Researcher: The target is an Apple domain-containing protein from Emiliania huxleyi. Its site spans several strands and neighbouring loops, and the starting design is a 68-residue minibinder.

Target: MELTTGFAAITVLPAGTGFCADDNGSKCKELGREFHKGDYGVARFACRQLCEAWRGCQAVELLRLHKAYTLCKVCGSAATRTNKAPANNVECLTYKD

Starting binder: VNLDKKYSKKELKKIIRLIKRSIKRVEREGKEKGKSKEEVEDEVASLIKQGVELAYKNGYEELLNFDD

Folding the sequences together gives this model.
Amino acid sequence: MELTTGFAAITVLPAGTGFCADDNGSKCKELGREFHKGDYGVARFACRQLCEAWRGCQAVELLRLHKAYTLCKVCGSAATRTNKAPANNVECLTYKD
Amino acid sequence: VNLDKKYSKKELKKIIRLIKRSIKRVEREGKEKGKSKEEVEDEVASLIKQGVELAYKNGYEELLNFDD
């Protein structure tokens, strides 16, 4: 019997939020961006779903732009660390190590 | 704001500050004029999108924050 989840395994990078980066601190490879209106929790969920539907997505960056607006950046490279955002308004979620 | 012009980090900080002020004005005036929530949200979203495009074009996404 198989339990089906709608989501790939997601890793929130340890300690601190920030922009997705590789071991050298290099930016993730952007595949696309999408604006999401509404609560951050809803936007975060929508961003994860977008990544699952986007071929080659390995990570996402969630940028809190305004209380009702979040930017979802779809990344074609997995993240192993984060680069600090000055406004502390960025979360990196990575699907693969 | 000129979409094709390249801006320094300092100039982009100023532009983002102006966009923040414009967002506040749009929200305030929308209330005063009885605009729908959707109308105000679309105007605010348009302003934010302009700032996002400029920041990414100039390589300064770290400046992106339009909240007070």
């Amino acid at each position: 019997m198989e339990l089906t989840t709608g989501f790939a395994a997601i890793t929130v990078l340890p300690a601190g939020t920030g922009f997705c980066a590789d071991d050298n601190g290099s930016k993730c490879k952007e595949l696309g961006r999408e604006f999401h209106k509404g609560d951050y929790g809803v936007a975060r969920f929508a961003c994860r779903q977008l990544c699952e539907a986007w071929r080659g997505c390995q990570a996402v960056e969630l940028l809190r732009l305004h209380k009702a607006y979040t930017l979802c950046k779809v990344c074609g490279s997995a993240a192993t660390r984060t680069n600090k955002a000055p406004a502390n308004n960025v979360e990196c979620l990575t699907y693969k190590d | 704001v000129n979409l094709d012009k390249k801006y320094s980090k300092k100039e982009l900080k100023k532009i983002i500050r102006l966009i923040k002020r414009s967002i506040k004005r749009v929200e305030r005036e929308g209330k005063e004029k009885g605009k729908s929530k959707e109308e105000v949200e679309d105007e605010v979203a348009s302003l934010i999108k302009q700032g996002v495009e400029l920041a990414y074009k100039n390589g300064y996404e770290e400046l992106l924050n339009f909240d007070d």

How do they meet?

Modeller: The binder's second helix lies across target F35, L65 and Y69, flanked by target R33 and K37. Its tail loop runs alongside target L65 and reaches target F19 and N89. All structures and outcomes here are computed predictions, so experiments might show something different.

Researcher: What does A45->P + I48->V + K49->Q in the binder do to binding?

Modeller: It greatly weakens predicted binding. In the second helix, I48 touches target L65, H66 and Y69, while the shorter valine reaches only L65. Positions 45 and 49 keep their partners, though proline may strain the helix.

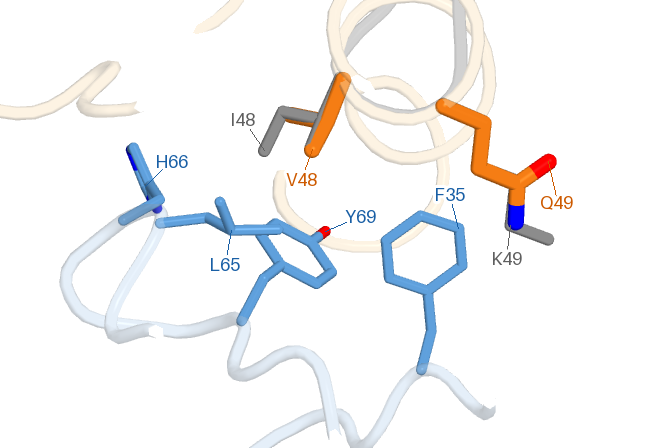
I48->V and K49->Q near target F35, L65, H66 and Y69, with old side chains gray, new ones orange and target residues blue. Dashes in these pictures mark polar contacts in a single prediction; the description keeps to bonds found in a majority of the models.

Researcher: Is E27->I + V52->R + E53->K affinity-enhancing, affinity-reducing or neutral?

Modeller: Strongly affinity-reducing in the prediction, with no reliable placement of the binder. Arginine puts a charge where V52 meets hydrophobic target F35 and L65, and lysine replaces the acid paired with target R33. Either could be unfavorable.

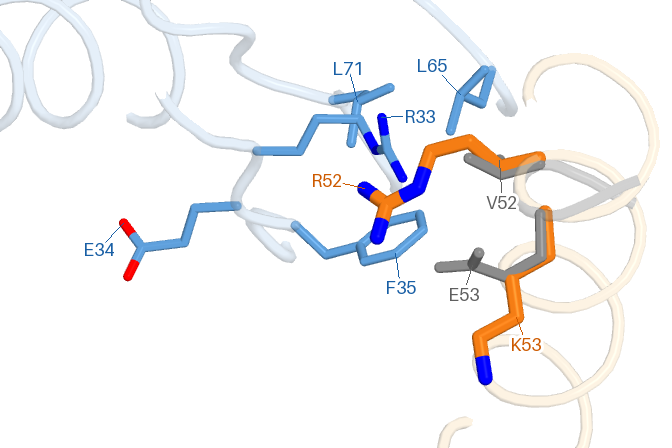
V52->R and E53->K laid onto the earlier pose, near target R33, F35 and L65.

Researcher: Does binding survive I23->M + I48->L + Y56->D intact?

Modeller: No, it is predicted to weaken sharply. Binder M23 gains contact with target H66, but L48 misses target L65. Binder D56 pairs with target R33 while giving up tyrosine's packing against target R33, L71 and K73. The lost packing may outweigh the gains.

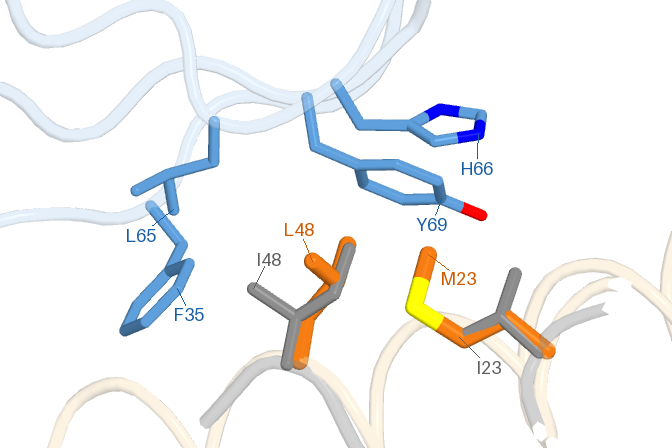
I48->L and I23->M near target L65, H66 and Y69.

Researcher: Is binding preserved in the E41->I + D42->A + A45->W variant?

Modeller: No, modelled binding is much reduced. Binder I41 and W45 add packing, but the salt bridge from position 41 to target K37 disappears. Tryptophan reaches target F35 as binder K49 loses it, suggesting that the large ring displaces its neighbour.

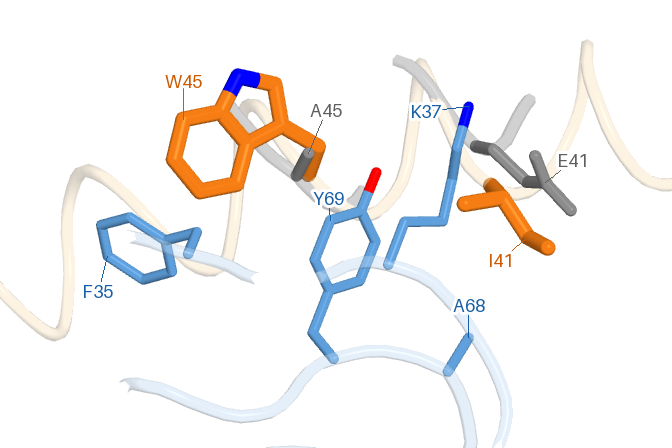
E41->I and A45->W near target F35, K37, A68 and Y69.

Researcher: Does E41->W + Y56->N + E62->V + F66->V tend to improve or spoil binding?

Modeller: It is expected to spoil it badly, and no dependable complex emerges. The original residues pair with target K37 and rest against target L71, F19 and L65, among others. With helix and tail both altered, the cause cannot be isolated.

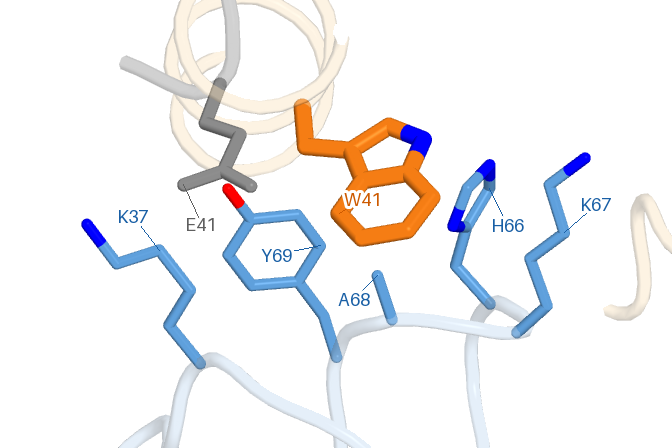
E41->W near target K37, A68 and Y69.

Researcher: Does E41->D + V52->I + L64->A + D67->N disrupt association with the target?

Modeller: Yes, predicted association is severely disrupted, leaving the pose uncertain. Binder V52 and L64 normally touch target L65, and binder D67 touches target H66. Trimming leucine to alanine may remove important hydrophobic contact, though the other substitutions could contribute.

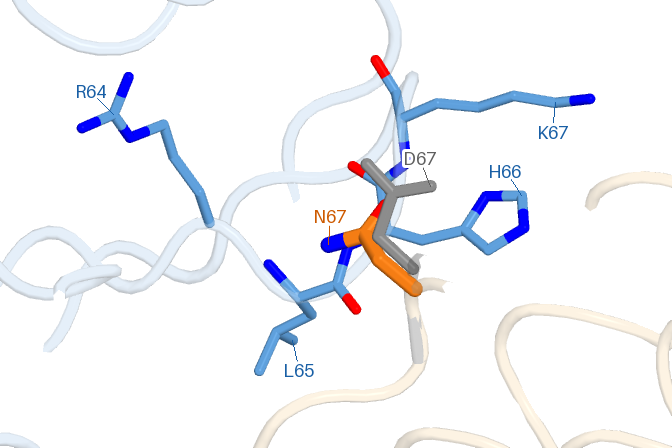
D67->N near target R64, L65, H66 and K67.

Researcher: What does D42->T + K49->V + V52->A + N65->W do to binding?

Modeller: Computed binding falls steeply, with no trustworthy arrangement. Shorter side chains at 49 and 52 might uncover target F35, while tryptophan may fit poorly where binder N65 meets target A87.

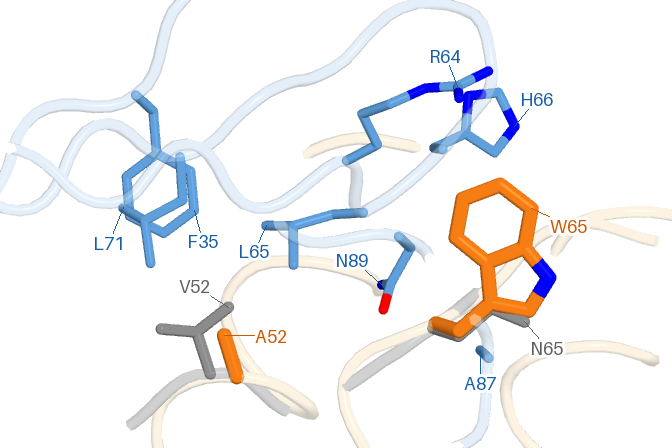
N65->W and V52->A near target F35, L65 and A87.

Researcher: How would you categorise the effect of I16->L on affinity?

Modeller: As affinity-enhancing, by prediction. Neither side chain at this first-helix position steadily touches the target, but binder E27 gains a hydrogen bond to target H66, and binder V44 settles against that histidine. A shift in internal packing could explain this. The best design so far now carries L16, and variants build on it.

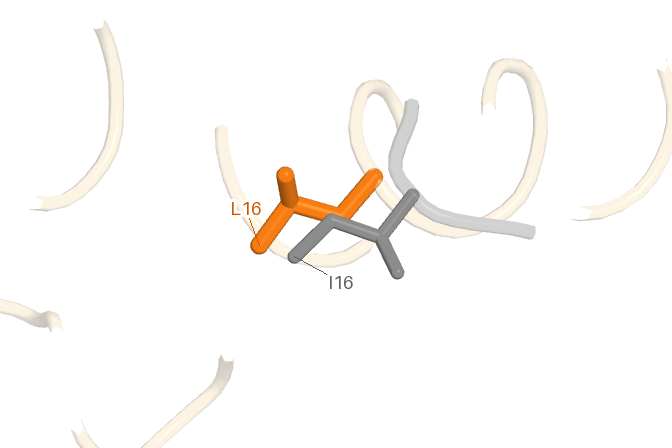
I16->L, with no target residue close enough to draw.

Researcher: Does binding survive I48->V + L64->A + F66->L + D67->E intact?

Modeller: No, predicted binding is far weaker, and the binder has no clear placement. All four original residues engage target L65, through packing or backbone hydrogen bonds. Changing them together probably loosens both helix and tail.

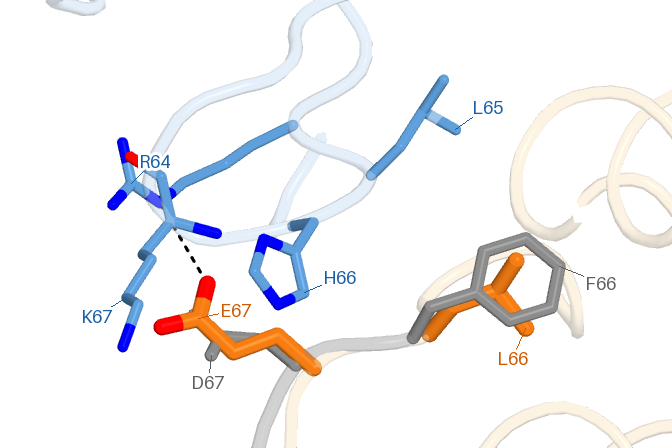
D67->E and F66->L near target R64, L65 and H66.

Researcher: Is binding preserved with I48->V + E62->Y + D68->S?

Modeller: No, it is reduced in the model. Binder Y62 retains contact with target F19 and P86, and position 68 has no steady partner either way. Valine at 48 again loses target H66 and Y69, making it the likeliest cause.

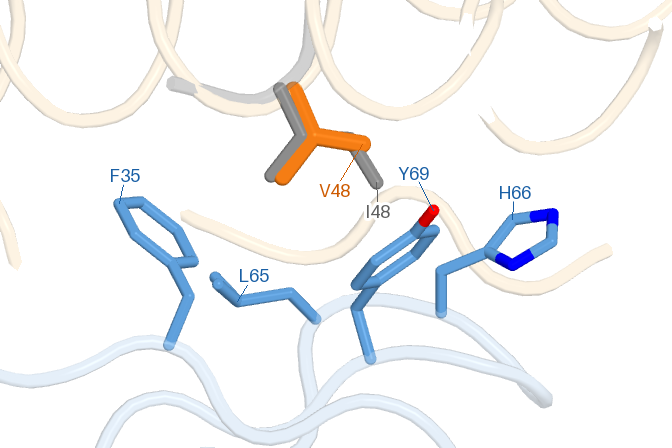
I48->V near target F35, L65, H66 and Y69.

Researcher: Would E62->L + N65->Q + F66->Y improve or spoil binding?

Modeller: It is predicted to spoil it severely, with no reliable pose to inspect. These tail positions normally meet target F19, P86, A87 and L65. The tail may need a close fit that the extra length or hydroxyl upsets.

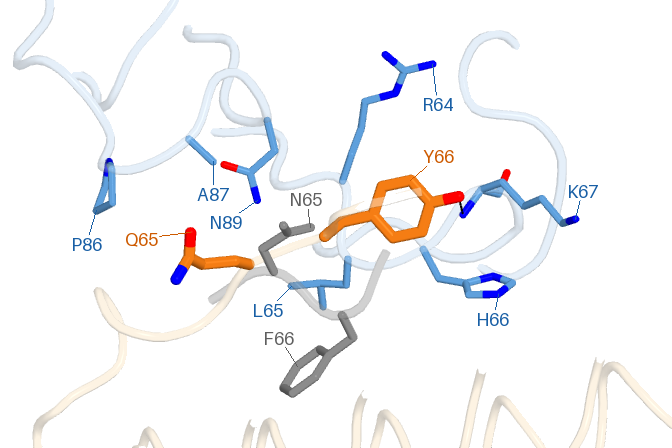
F66->Y and N65->Q near target L65, P86 and A87.

Researcher: Does K49->L + E53->R + Y56->E disrupt association?

Modeller: No, modelled association improves. Position 53 loses its salt bridge to target R33, but E56 replaces tyrosine's packing with salt bridges to target R33 and K73. Leucine at 49 plausibly suits target F35 better than lysine does, and binder A45 and I48 now reach that ring too, though V52 leaves it. All three substitutions join the best design so far.

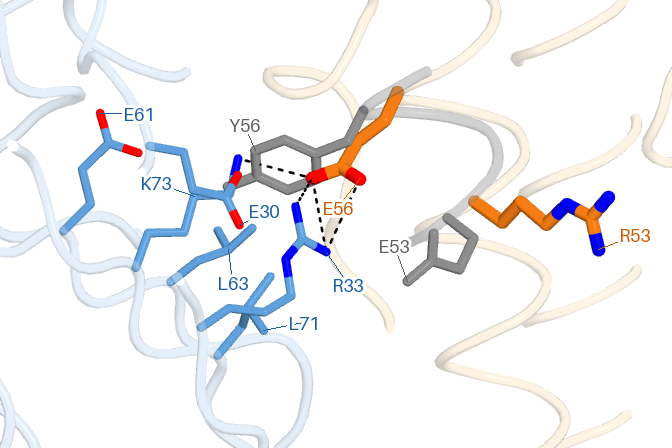
Y56->E and E53->R near target E30, R33, L71 and K73.

Researcher: What does E38->S do to binding?

Modeller: Nothing notable; predicted binding holds steady. Neither residue at this second-helix position makes lasting target contact, and the variant is not kept.

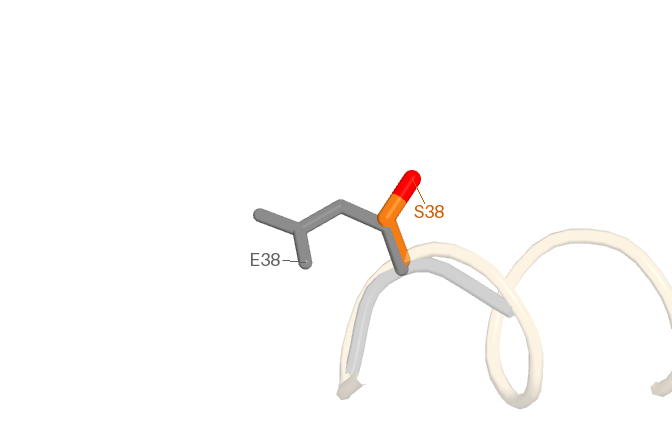
E38->S, with no target residue within drawing range.

Researcher: Is E41->L + L49->F + E56->R + E61->L affinity-enhancing, reducing or neutral?

Modeller: Strongly reducing, as computed. Binder R56 pairs with target E30, but gives up the bridges to target R33 and K73 and sits near R33's positive charge. Binder L61 also loses target F19. These costs may outweigh the added packing at 41, while binder F49 still meets target F35.

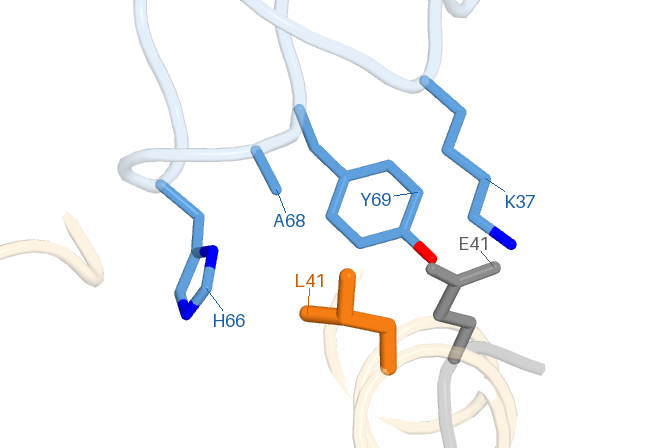
E41->L near target K37, A68 and Y69.

Researcher: Does binding survive E41->D intact?

Modeller: Yes, it is predicted to stay about the same. Aspartate keeps the backbone hydrogen bond to target Y69 and pairs with target K37, while binder D42 loses that pairing. One acid apparently stands in for another, and E41 stays.

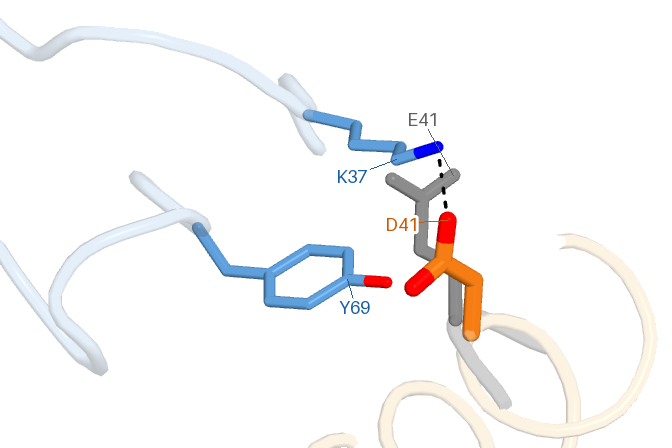
E41->D near target K37 and Y69.

Researcher: Is binding preserved in the V52->M variant?

Modeller: No, predicted binding drops sharply. Valine sits against target L65, whereas methionine only grazes target R33, L65 and L71. Binder A45 also loses target F35, and binder E56 loses target K73, suggesting that the longer side chain unseats the helix.

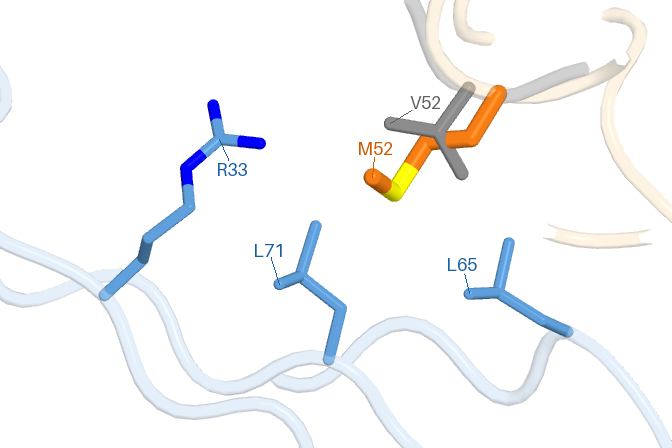
V52->M near target R33, L65 and L71.

Researcher: Does L64->S tend to improve or spoil binding?

Modeller: It is expected to spoil it badly, leaving no convincing complex. This tail leucine lies against target L63 and L65 and makes a backbone hydrogen bond to target N89. Small, polar serine could still offer the backbone, so the hydrophobic side chain is probably what matters.

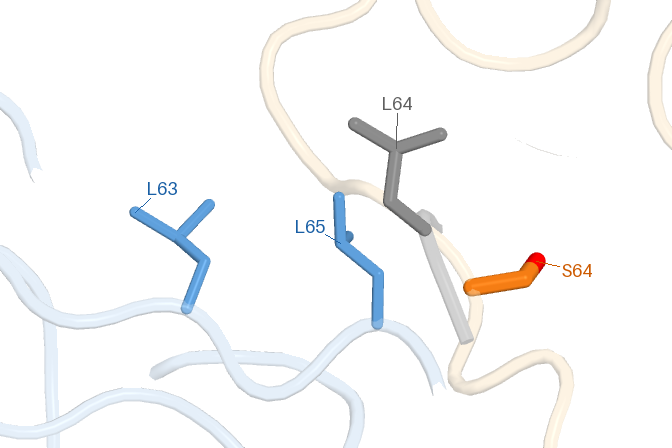
L64->S near target L63 and L65.

Researcher: Does N2->D + L18->E + E38->S + Y60->R disrupt association?

Modeller: No, it promotes predicted association. None of these loop and helix positions steadily touches the target before or after, so contacts do not explain the gain. All four substitutions enter the best design so far.

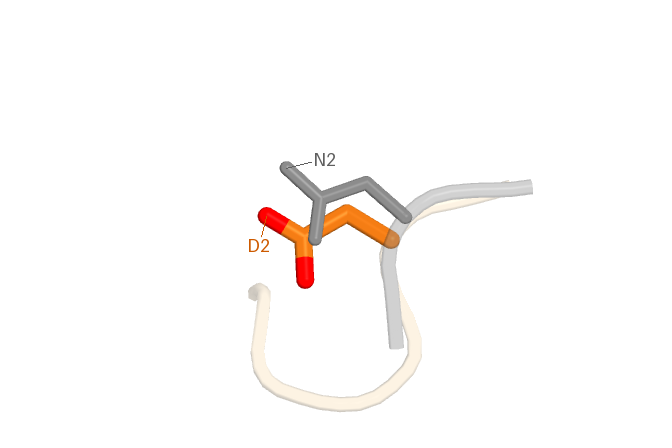
N2->D, with no target residue near enough to show.

Researcher: What does I23->Q + A45->N + N65->Y do to binding?

Modeller: It greatly weakens modelled binding, and the pose becomes uncertain. Binder A45 fits against target F35 and Y69, where a larger polar residue may be unwelcome. Tyrosine could also crowd target A87, while binder I23 only brushes target H66 to begin with.

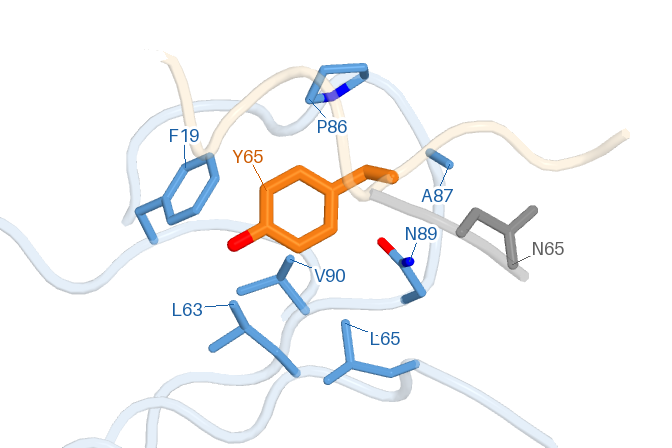
N65->Y near target P86, A87 and N89.

Researcher: Which design is best overall?

Modeller: The one carrying N2->D + I16->L + L18->E + E38->S + K49->L + E53->R + Y56->E + Y60->R. It is predicted to bind far better than the start, with a confidently modelled interface.

Final binder: VDLDKKYSKKELKKILREIKRSIKRVEREGKEKGKSKSEVEDEVASLILQGVRLAEKNGREELLNFDD

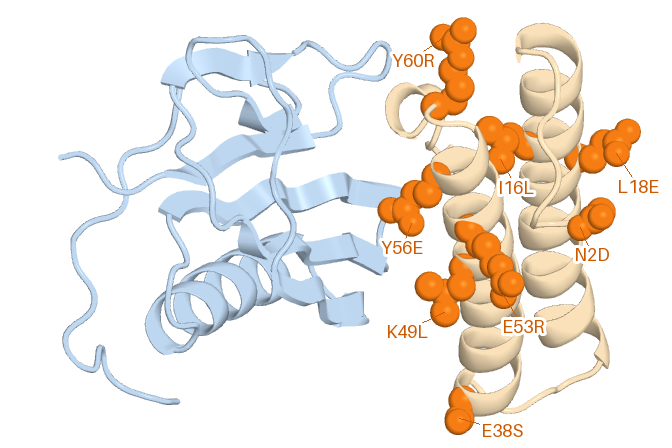
The whole final complex, with the target pale blue, the binder pale orange and side chains that differ from the start as orange spheres.

Researcher: What does this target want from a binder?

Modeller: The predictions favor a closely fitted hydrophobic helix face over target F35, L65 and Y69, made of binder V44, small A45, I48, L49 and compact V52. Acids flank it: binder E56 pairs with target R33 and K73, and an acid at 41 or 42 pairs with target K37. From the first helix, E27 hydrogen-bonds to target H66.

In the tail, they favor leucine at 64 against target L63 and L65, with the backbone of binder F66 and D67 bonding to that of target L65, and binder E61 and E62 resting on target F19.

The clearest things to avoid are methionine at 52 and serine at 64, since each alone sharply lowers predicted binding. Replacing I48, enlarging A45 or N65, and putting a positive charge at 56 also look unfavorable, although that evidence comes only from combined substitutions.